Q: The target's only tryptophan lies in a largely helical site, on a putative transcriptional regulator from Acidilobales. The binder is a nanobody.

The target sequence is: MSREGKISKAMARLIKNVTVHTLWIYVLAILARGSTYPYQVKKKIKDTFHFNPPTVTLYTVMYRLEKEGLIRKTENGSYEITEDGKIALKNASDTLKQLSETLDHI

The starting nanobody is: DVQLVESGGGLVQPGGSLRLSCAASGFTSSILMEGWFRQAPGKEREFIGAIVVADGRTYYEVSEKGRFTISRDNSKNTLYLQMNSLRPEDTAVYYCAAAKLKGEYNTIEYWGQGTLVTVSS

Structure prediction before any mutation:
């Protein structure tokens, strides 16, 4: 009987909710490090954050980020983060940190 | 609550052309993006390209640019893949996929069953 790697259903839902379901944060994080082609964004998310976003979902999220002005397409077809995107990324990071610190001090 | 059905696969000679279709049905009103993938024998599934339903903007994997064209007929909820100058290495099962919006950034992904394309003499 293997007990290795068991997690609760609640924890599995949390992991999905803070990774795939909030993918825009990680797209911004990758692009903050440098202009990147969309396919390479998928690979870099997998390598950096250790989850593999579904490809059509990733392109959907990138399309919406572009429409919201948080990323932009360069002349050569790669994407870069905008100043508004950097602000959004910082705000997301601060929000997650604040929540985590509050949980630690209940 | 979305069904995707691919069709148009078959046997084609090298240098030939083929057009694949993917008909979407069910609750399709919030599909934002659709795409084509393929999986050759012994290989991982690879991305070909995608189209934004609302405005027709397309994205292609760099290596497929120029031979494959993605289009959509919104009145028929049907996605197309036009493949030209086919080569034996294009032999694969071709899949369509759709991303349906649920909430601000949440998506649900739907997949078709696949259609086989064989490029052989």
């Amino acid at each position: 009987m293997s007990r290795e790697g068991k997690i609760s259903k609640a924890m599995a839902r949390l992991i999905k909710n803070v990774t795939v379901h909030t993918l825009w944060i990680y797209v911004l994080a990758i692009l903050a490090r440098g202009s990147t082609y969309p396919y390479q964004v998928k690979k870099k998310i997998k390598d950096t954050f250790h989850f593999n976003p579904p490809t059509v979902t990733l392109y959907t999220v990138m399309y919406r980020l572009e429409k919201e002005g948080l990323i932009r397409k360069t002349e050569n077809g790669s994407y870069e983060i905008t100043e508004d995107g950097k602000i959004a990324l910082k705000n997301a990071s601060d929000t997650l940190k604040q929540l985590s610190e509050t949980l630690d001090h209940i | 609550d979305v069904q995707l059905v691919e069709s148009g696969g078959g046997l084609v000679q090298p240098g030939g052309s083929l057009r694949l279709s993917c008909a979407a049905s069910g609750f399709t009103s919030s599909i934002l993006m659709e795409g084509w993938f393929r999986q050759a024998p012994g290989k991982e599934r690879e991305f070909i390209g995608a189209i934004v339903v609302a405005d027709g903007r397309t994205y292609y994997e760099v290596s497929e640019k120029g031979r494959f064209t993605i289009s959509r007929d919104n009145s028929k909820n049907t996605l197309y893949l036009q493949m030209n100058s086919l080569r034996p290495e294009d032999t694969a099962v071709y899949y369509c996929a759709a991303a349906k919006l649920k909430g601000e950034y949440n998506t649900i992904e739907y997949w078709g069953q696949g259609t086989l394309v064989t490029v052989s003499s």

How do they meet?

A: All three CDRs and part of the framework touch the target. Every structure and outcome here is computed, and none is measured in a lab. Numbering is sequential along each chain, with no antibody scheme, and each mutant is compared with the parent sequence, the best design so far.

Q: What does V52L/Y105R do?

A: V52 in CDR2 rests on target Y63. Y105 in CDR3 lies against target W24, L65 and E68, hydrogen-bonding to E68. The mutant is a poorer predicted binder and is dropped. It cannot be placed reliably, so contacts offer no explanation.

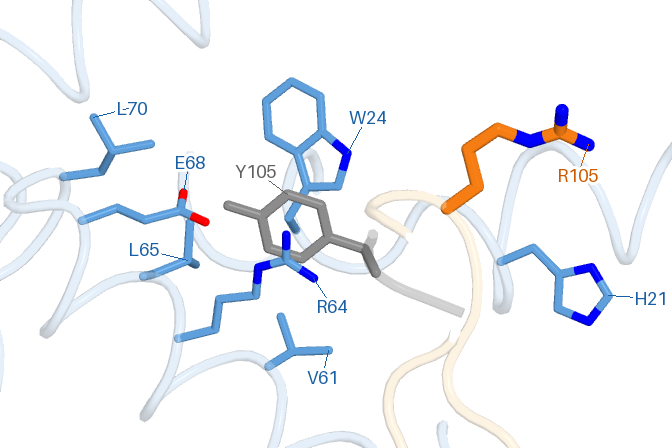
Y105R near target W24, L65 and E68, with the old side chain gray, the new one orange and target residues blue. Throughout, dashed lines are the polar contacts of just the one model drawn; a bond that most other predictions lack is treated as absent in the text.

Q: And L32Y/D55G?

A: L32 in CDR1 touches target T60 and R64, while D55 in CDR2 hydrogen-bonds to target Y63 and forms a salt bridge with K67. Predicted binding is about the same, so the parent sequence stays. The new tyrosine adds target Y63, the glycine makes no lasting contact, and binder R57 gains a hydrogen bond to target Y79. Gains may offset losses.

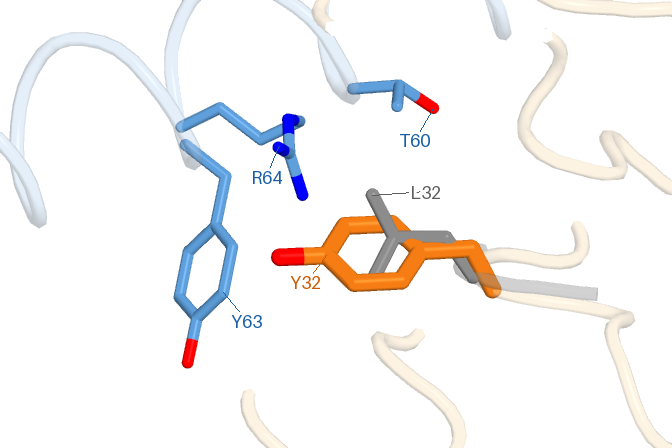
L32Y beside target T60, Y63 and R64.

Q: What about E104S/E109F, both in CDR3?

A: E104 makes a backbone hydrogen bond with target R64 and sits near the like-charged E68. E109 touches target P54 and V56, and hydrogen-bonds to T57 and the backbone of V56 and T57. The calculation disfavors the pair. No dependable pose emerges, though a phenylalanine side chain cannot supply those hydrogen bonds.

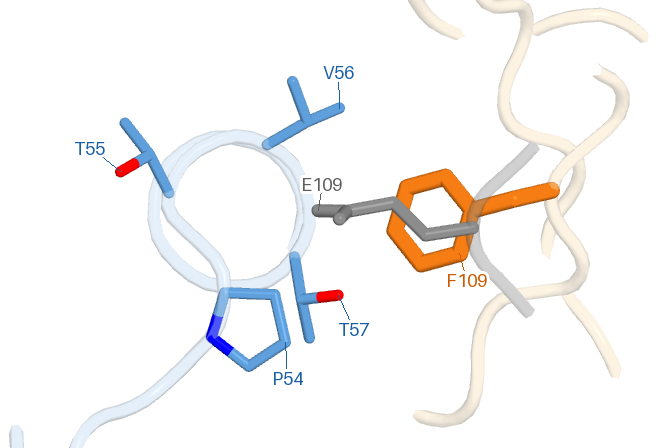
E109F with target P54, V56 and T57.

Q: How does A99L/Y105N fare?

A: A99 in CDR3 touches target V56, and Y105 occupies the patch by target W24. This mutant is less likely to bind, by the model. Its placement is uncertain, and neither edit can be blamed alone.

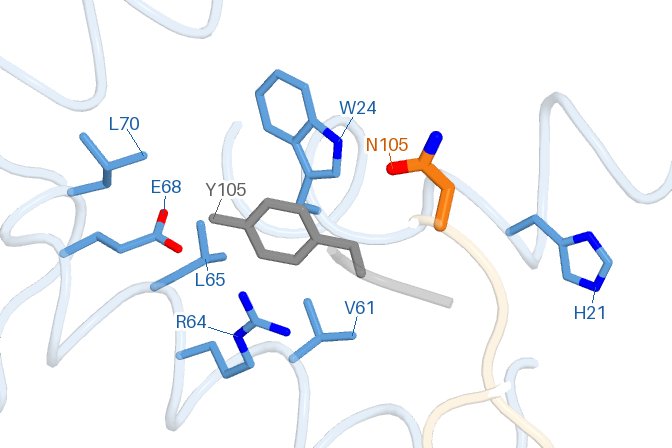
Y105N laid onto the earlier design's pose, near target W24, L65 and E68.

Q: What happens with R57Q/T107N?

A: R57 in CDR2 forms a salt bridge with target E66. T107 in CDR3 touches target T57 and T60, hydrogen-bonding to T57. The calculation has no real preference, and neither edit is kept. The glutamine only grazes the target, the asparagine touches target T57, and binder Y105 loses much of its contact. Why those losses cost so little is unclear.

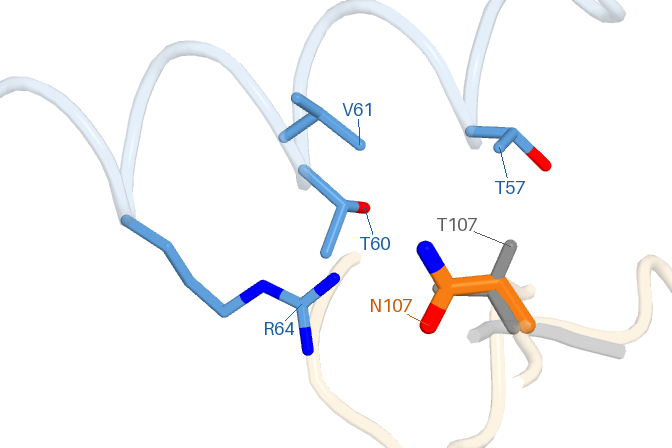
T107N among target T57, T60, V61 and R64.

Q: And A99V alone?

A: The alanine sits against target V56. Predicted binding hardly moves, so alanine stays. Valine reaches target T60 as well as V56, while binder T107 loses its contact with that threonine, which may amount to an even trade.

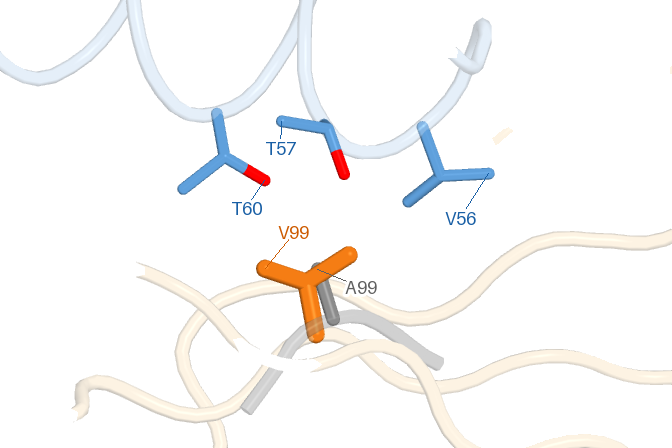
A99V beside target V56, T57 and T60.

Q: What does N106D/I108E do in CDR3?

A: N106 rests on target H21, and I108 has no stable contact. The mutant is predicted to bind more tightly and becomes the parent sequence. The aspartate only brushes target H21, and the glutamate has no steady partner. However, binder E104 gains a salt bridge with target R64 and no longer crowds E68, while binder Y105 gains a hydrogen bond to that arginine's backbone. The benefit may therefore be indirect, through a shift in the loop.

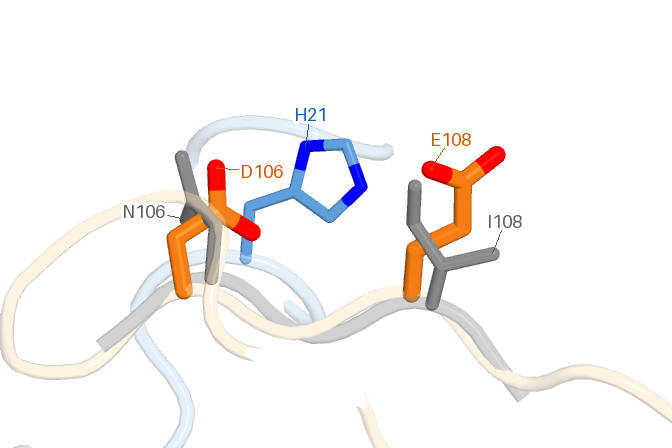
N106D/I108E with target H21.

Q: What about T107I?

A: The threonine now hydrogen-bonds to target T57 and touches T60. This edit is favored by the calculation and carried forward. Isoleucine gives up the bond but lies against both target threonines, and binder E104 loses its backbone bond to target R64. A larger, nonpolar branched side chain probably suits the threonines' methyl groups.

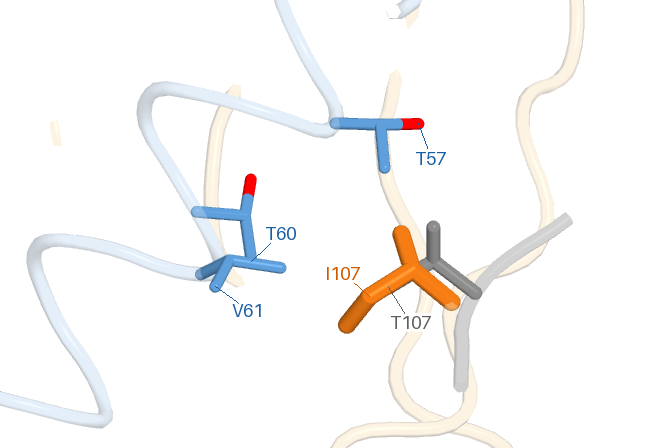
T107I beside target T57, T60 and V61.

Q: And Y105L?

A: The tyrosine now contacts target W24, R64, L65 and E68, with hydrogen bonds to E68 and the R64 backbone. Leucine makes a poorer predicted binder. It merely skims target R64, which also loses its contacts with binder L32 and E104. This isolated edit suggests that the tyrosine helps hold neighboring parts of the interface in place.

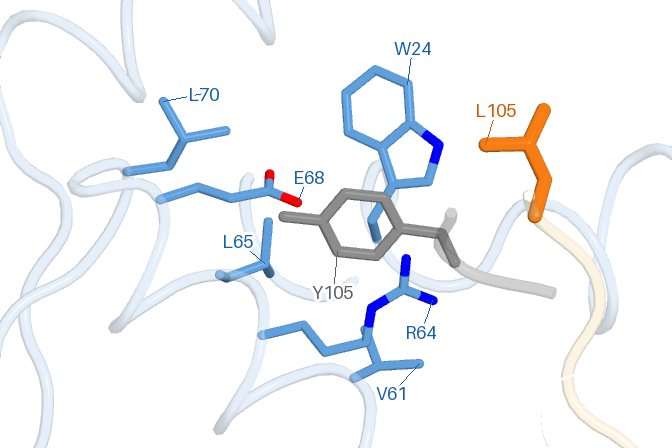
Y105L near target W24, R64, L65 and E68.

Q: How does L32H compare?

A: The leucine lies on target T60 and R64. The prediction is essentially unchanged, and the parent sequence stands. Histidine touches target T60 and Y63, while binder A99 loses its contact with that threonine. Position 32 seems fairly tolerant.

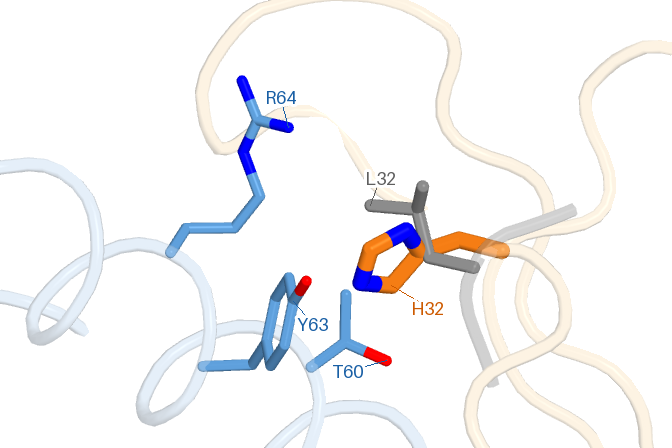
L32H with target T60, Y63 and R64.

Q: What comes of E104Y/Y105T?

A: E104 pairs with target R64, and Y105 spans the patch next to it. The mutant is predicted to bind more weakly. Both new residues make only glancing contact with target R64. Losing the charge and the ring at 105 could each contribute.

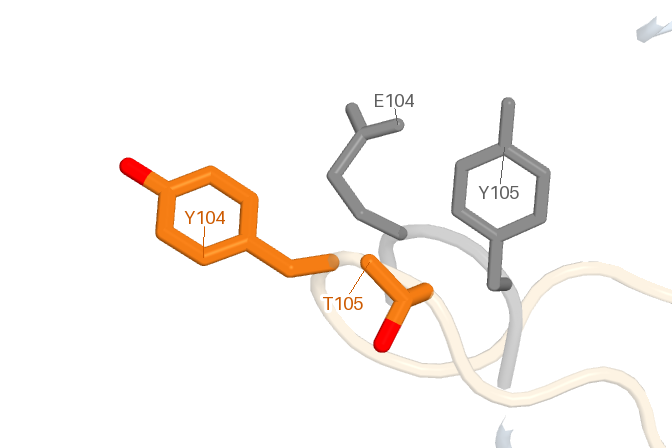
E104Y/Y105T, with the old binder laid onto the new pose and no target residue close enough to draw.

Q: And E109D?

A: The glutamate hydrogen-bonds to target T57 and the backbone of V56 and T57. The edit is strongly disfavored by the calculation. Aspartate keeps the bond to target T57's side chain and touches P54, but loses the backbone bonds. With the charge unchanged, the likely problem is reach, since aspartate is one carbon shorter.

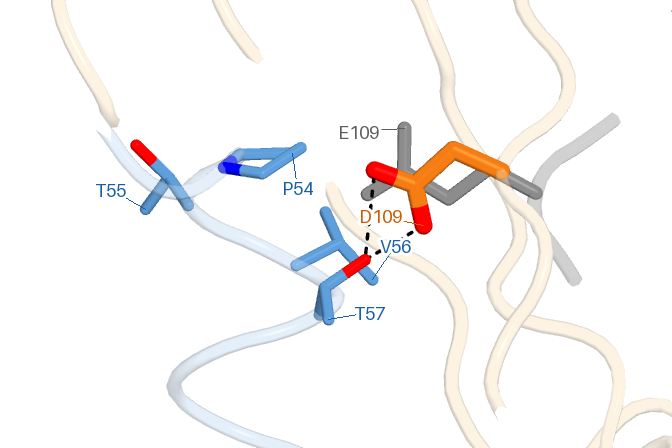
E109D beside target P54, V56 and T57.

Q: What does G35L/Y105F do?

A: G35 in CDR1 scarcely meets target V56, while Y105 bonds to target E68 and R64. By the model, this mutant is far less likely to bind. Leucine settles on target V56, binder M33 loses that contact, and phenylalanine holds nothing steadily. Crowding at 35 or the missing tyrosine hydroxyl could be responsible.

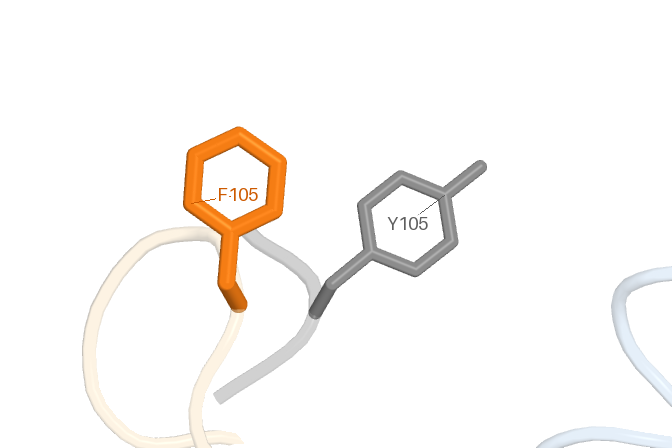
Y105F, with the old binder laid onto the new pose and no target residue within drawing range.

Q: What about Y59F/Y105N?

A: Binder Y59, in CDR2, rests against the target's own Y59, and Y105 covers the patch by target W24. The result is a much poorer predicted binder. Phenylalanine preserves the ring contact, but asparagine only brushes target H21 and R64, and binder E104 loses its salt bridge. That points toward position 105, without isolating it.

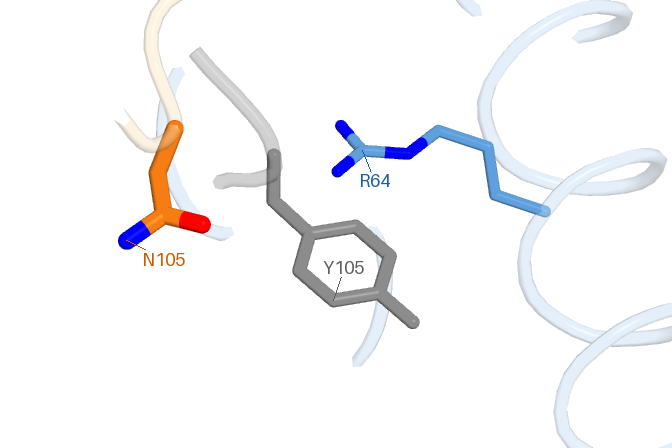
Y105N near target R64, with the old binder laid onto the new pose.

Q: And L32Y/M33N in CDR1?

A: L32 touches target T60 and R64, and M33 stretches across target V56, Y59 and T60. Predicted binding is far weaker. Tyrosine keeps the leucine's partners, whereas asparagine hydrogen-bonds to target T60 and leaves V56 and Y59. Since L32Y is tolerated in an earlier pair, losing methionine's nonpolar reach is the likelier cause.

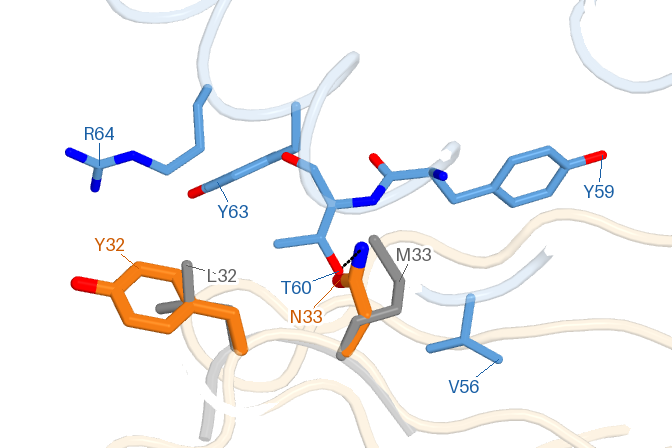
L32Y/M33N with target V56, Y59, T60 and R64.

Q: How does Y105M/I107Y fare?

A: Y105 lies among target W24, R64, L65 and E68, and I107 covers target T57 and T60. The calculation disfavors this mutant. The new tyrosine adds target V61 and a hydrogen bond to R64, but methionine only grazes target H21, and binder E104's salt bridge disappears. The added contacts apparently cannot repay those losses.

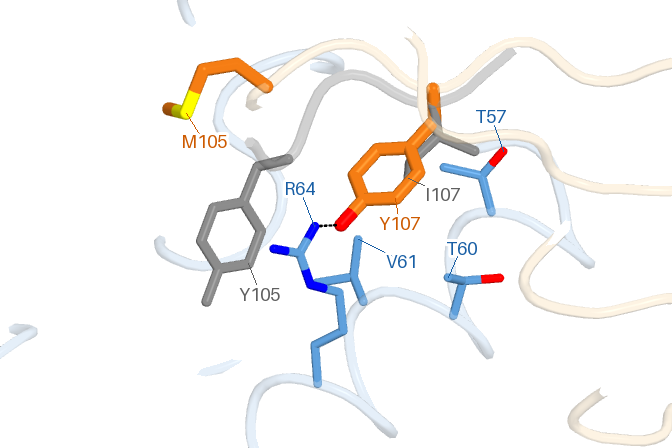
Y105M/I107Y near target T57, T60, V61 and R64, with the old binder laid onto the new pose.

Q: What happens with Y59F/L101E?

A: Binder Y59 meets target Y59, and L101 in CDR3 leans on target R64. This is a better predicted binder and becomes the parent sequence. Phenylalanine retains the ring contact, and glutamate stays against target R64 while adding a salt bridge. Binder R57 gains a hydrogen bond to target Y79, though binder E109 loses its bond to the target's V56 backbone. The new charge pair is a plausible reason, but neither edit appears alone.

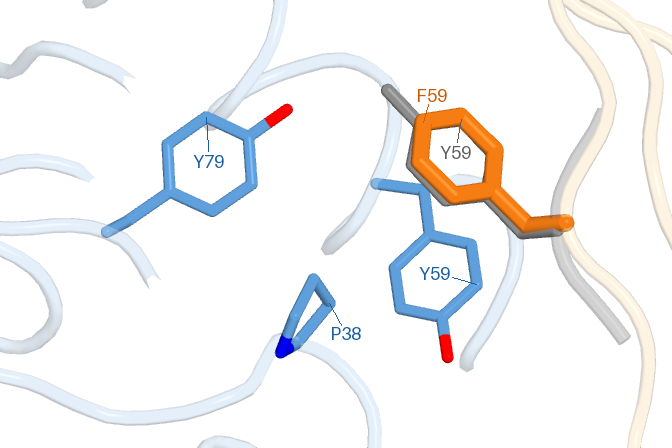
Binder Y59F beside target P38, Y59 and Y79.

Q: And Y105M/E109N?

A: Y105 holds its patch by target W24, and E109 bonds to both side chain and backbone of target T57. The mutant is predicted to bind far more weakly. Methionine hardly reaches target H21 and W24, and asparagine touches P54 and bonds to T57 but misses its backbone. Both positions probably contribute, as each suffers when replaced alone by another residue.

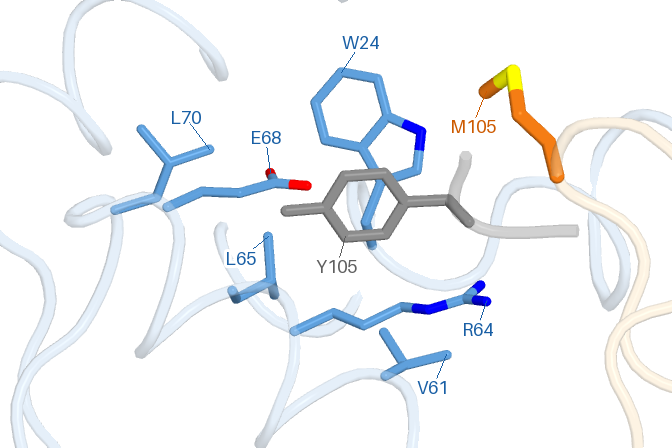
Y105M near target W24, R64, L65 and E68.

Q: Which design comes out best overall?

A: The one carrying Y59F/L101E/N106D/T107I/I108E. It is a far better predicted binder than the start, with a confidently modelled interface.

Its sequence is: DVQLVESGGGLVQPGGSLRLSCAASGFTSSILMEGWFRQAPGKEREFIGAIVVADGRTFYEVSEKGRFTISRDNSKNTLYLQMNSLRPEDTAVYYCAAAKEKGEYDIEEYWGQGTLVTVSS

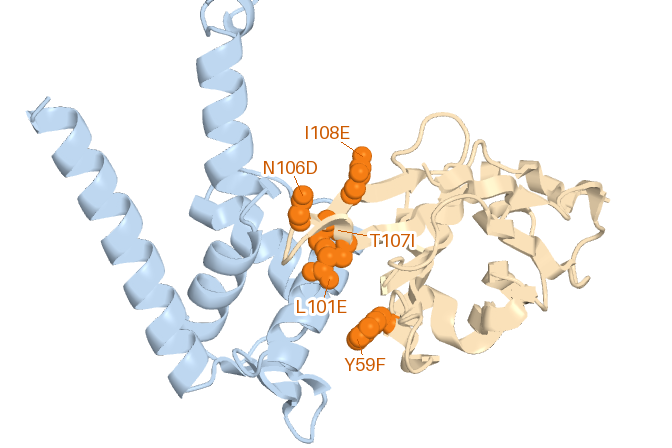
The whole final complex, with the target pale blue, the binder pale orange and side chains that differ from the start as orange spheres.

Q: What does this target want from a binder?

A: The predictions favor three CDR3 residues most clearly: tyrosine at 105 to lie by target W24 and bond to E68, glutamate at 109 to reach the backbone at target T57, and isoleucine at 107 over target T57 and T60. Paired edits also suggest glutamates at 101 and 104 around target R64, acidic residues at 106 and 108, and methionine at 33. Binder F37, F47 and F59 supply aromatic contact around target T55, V56 and Y59, though the first two are never varied.

Position 32 appears tolerant, and 99 accepts valine. The predictions argue against replacing Y105 or shortening E109 and, less certainly, against a small polar residue at 33 or added bulk at 35.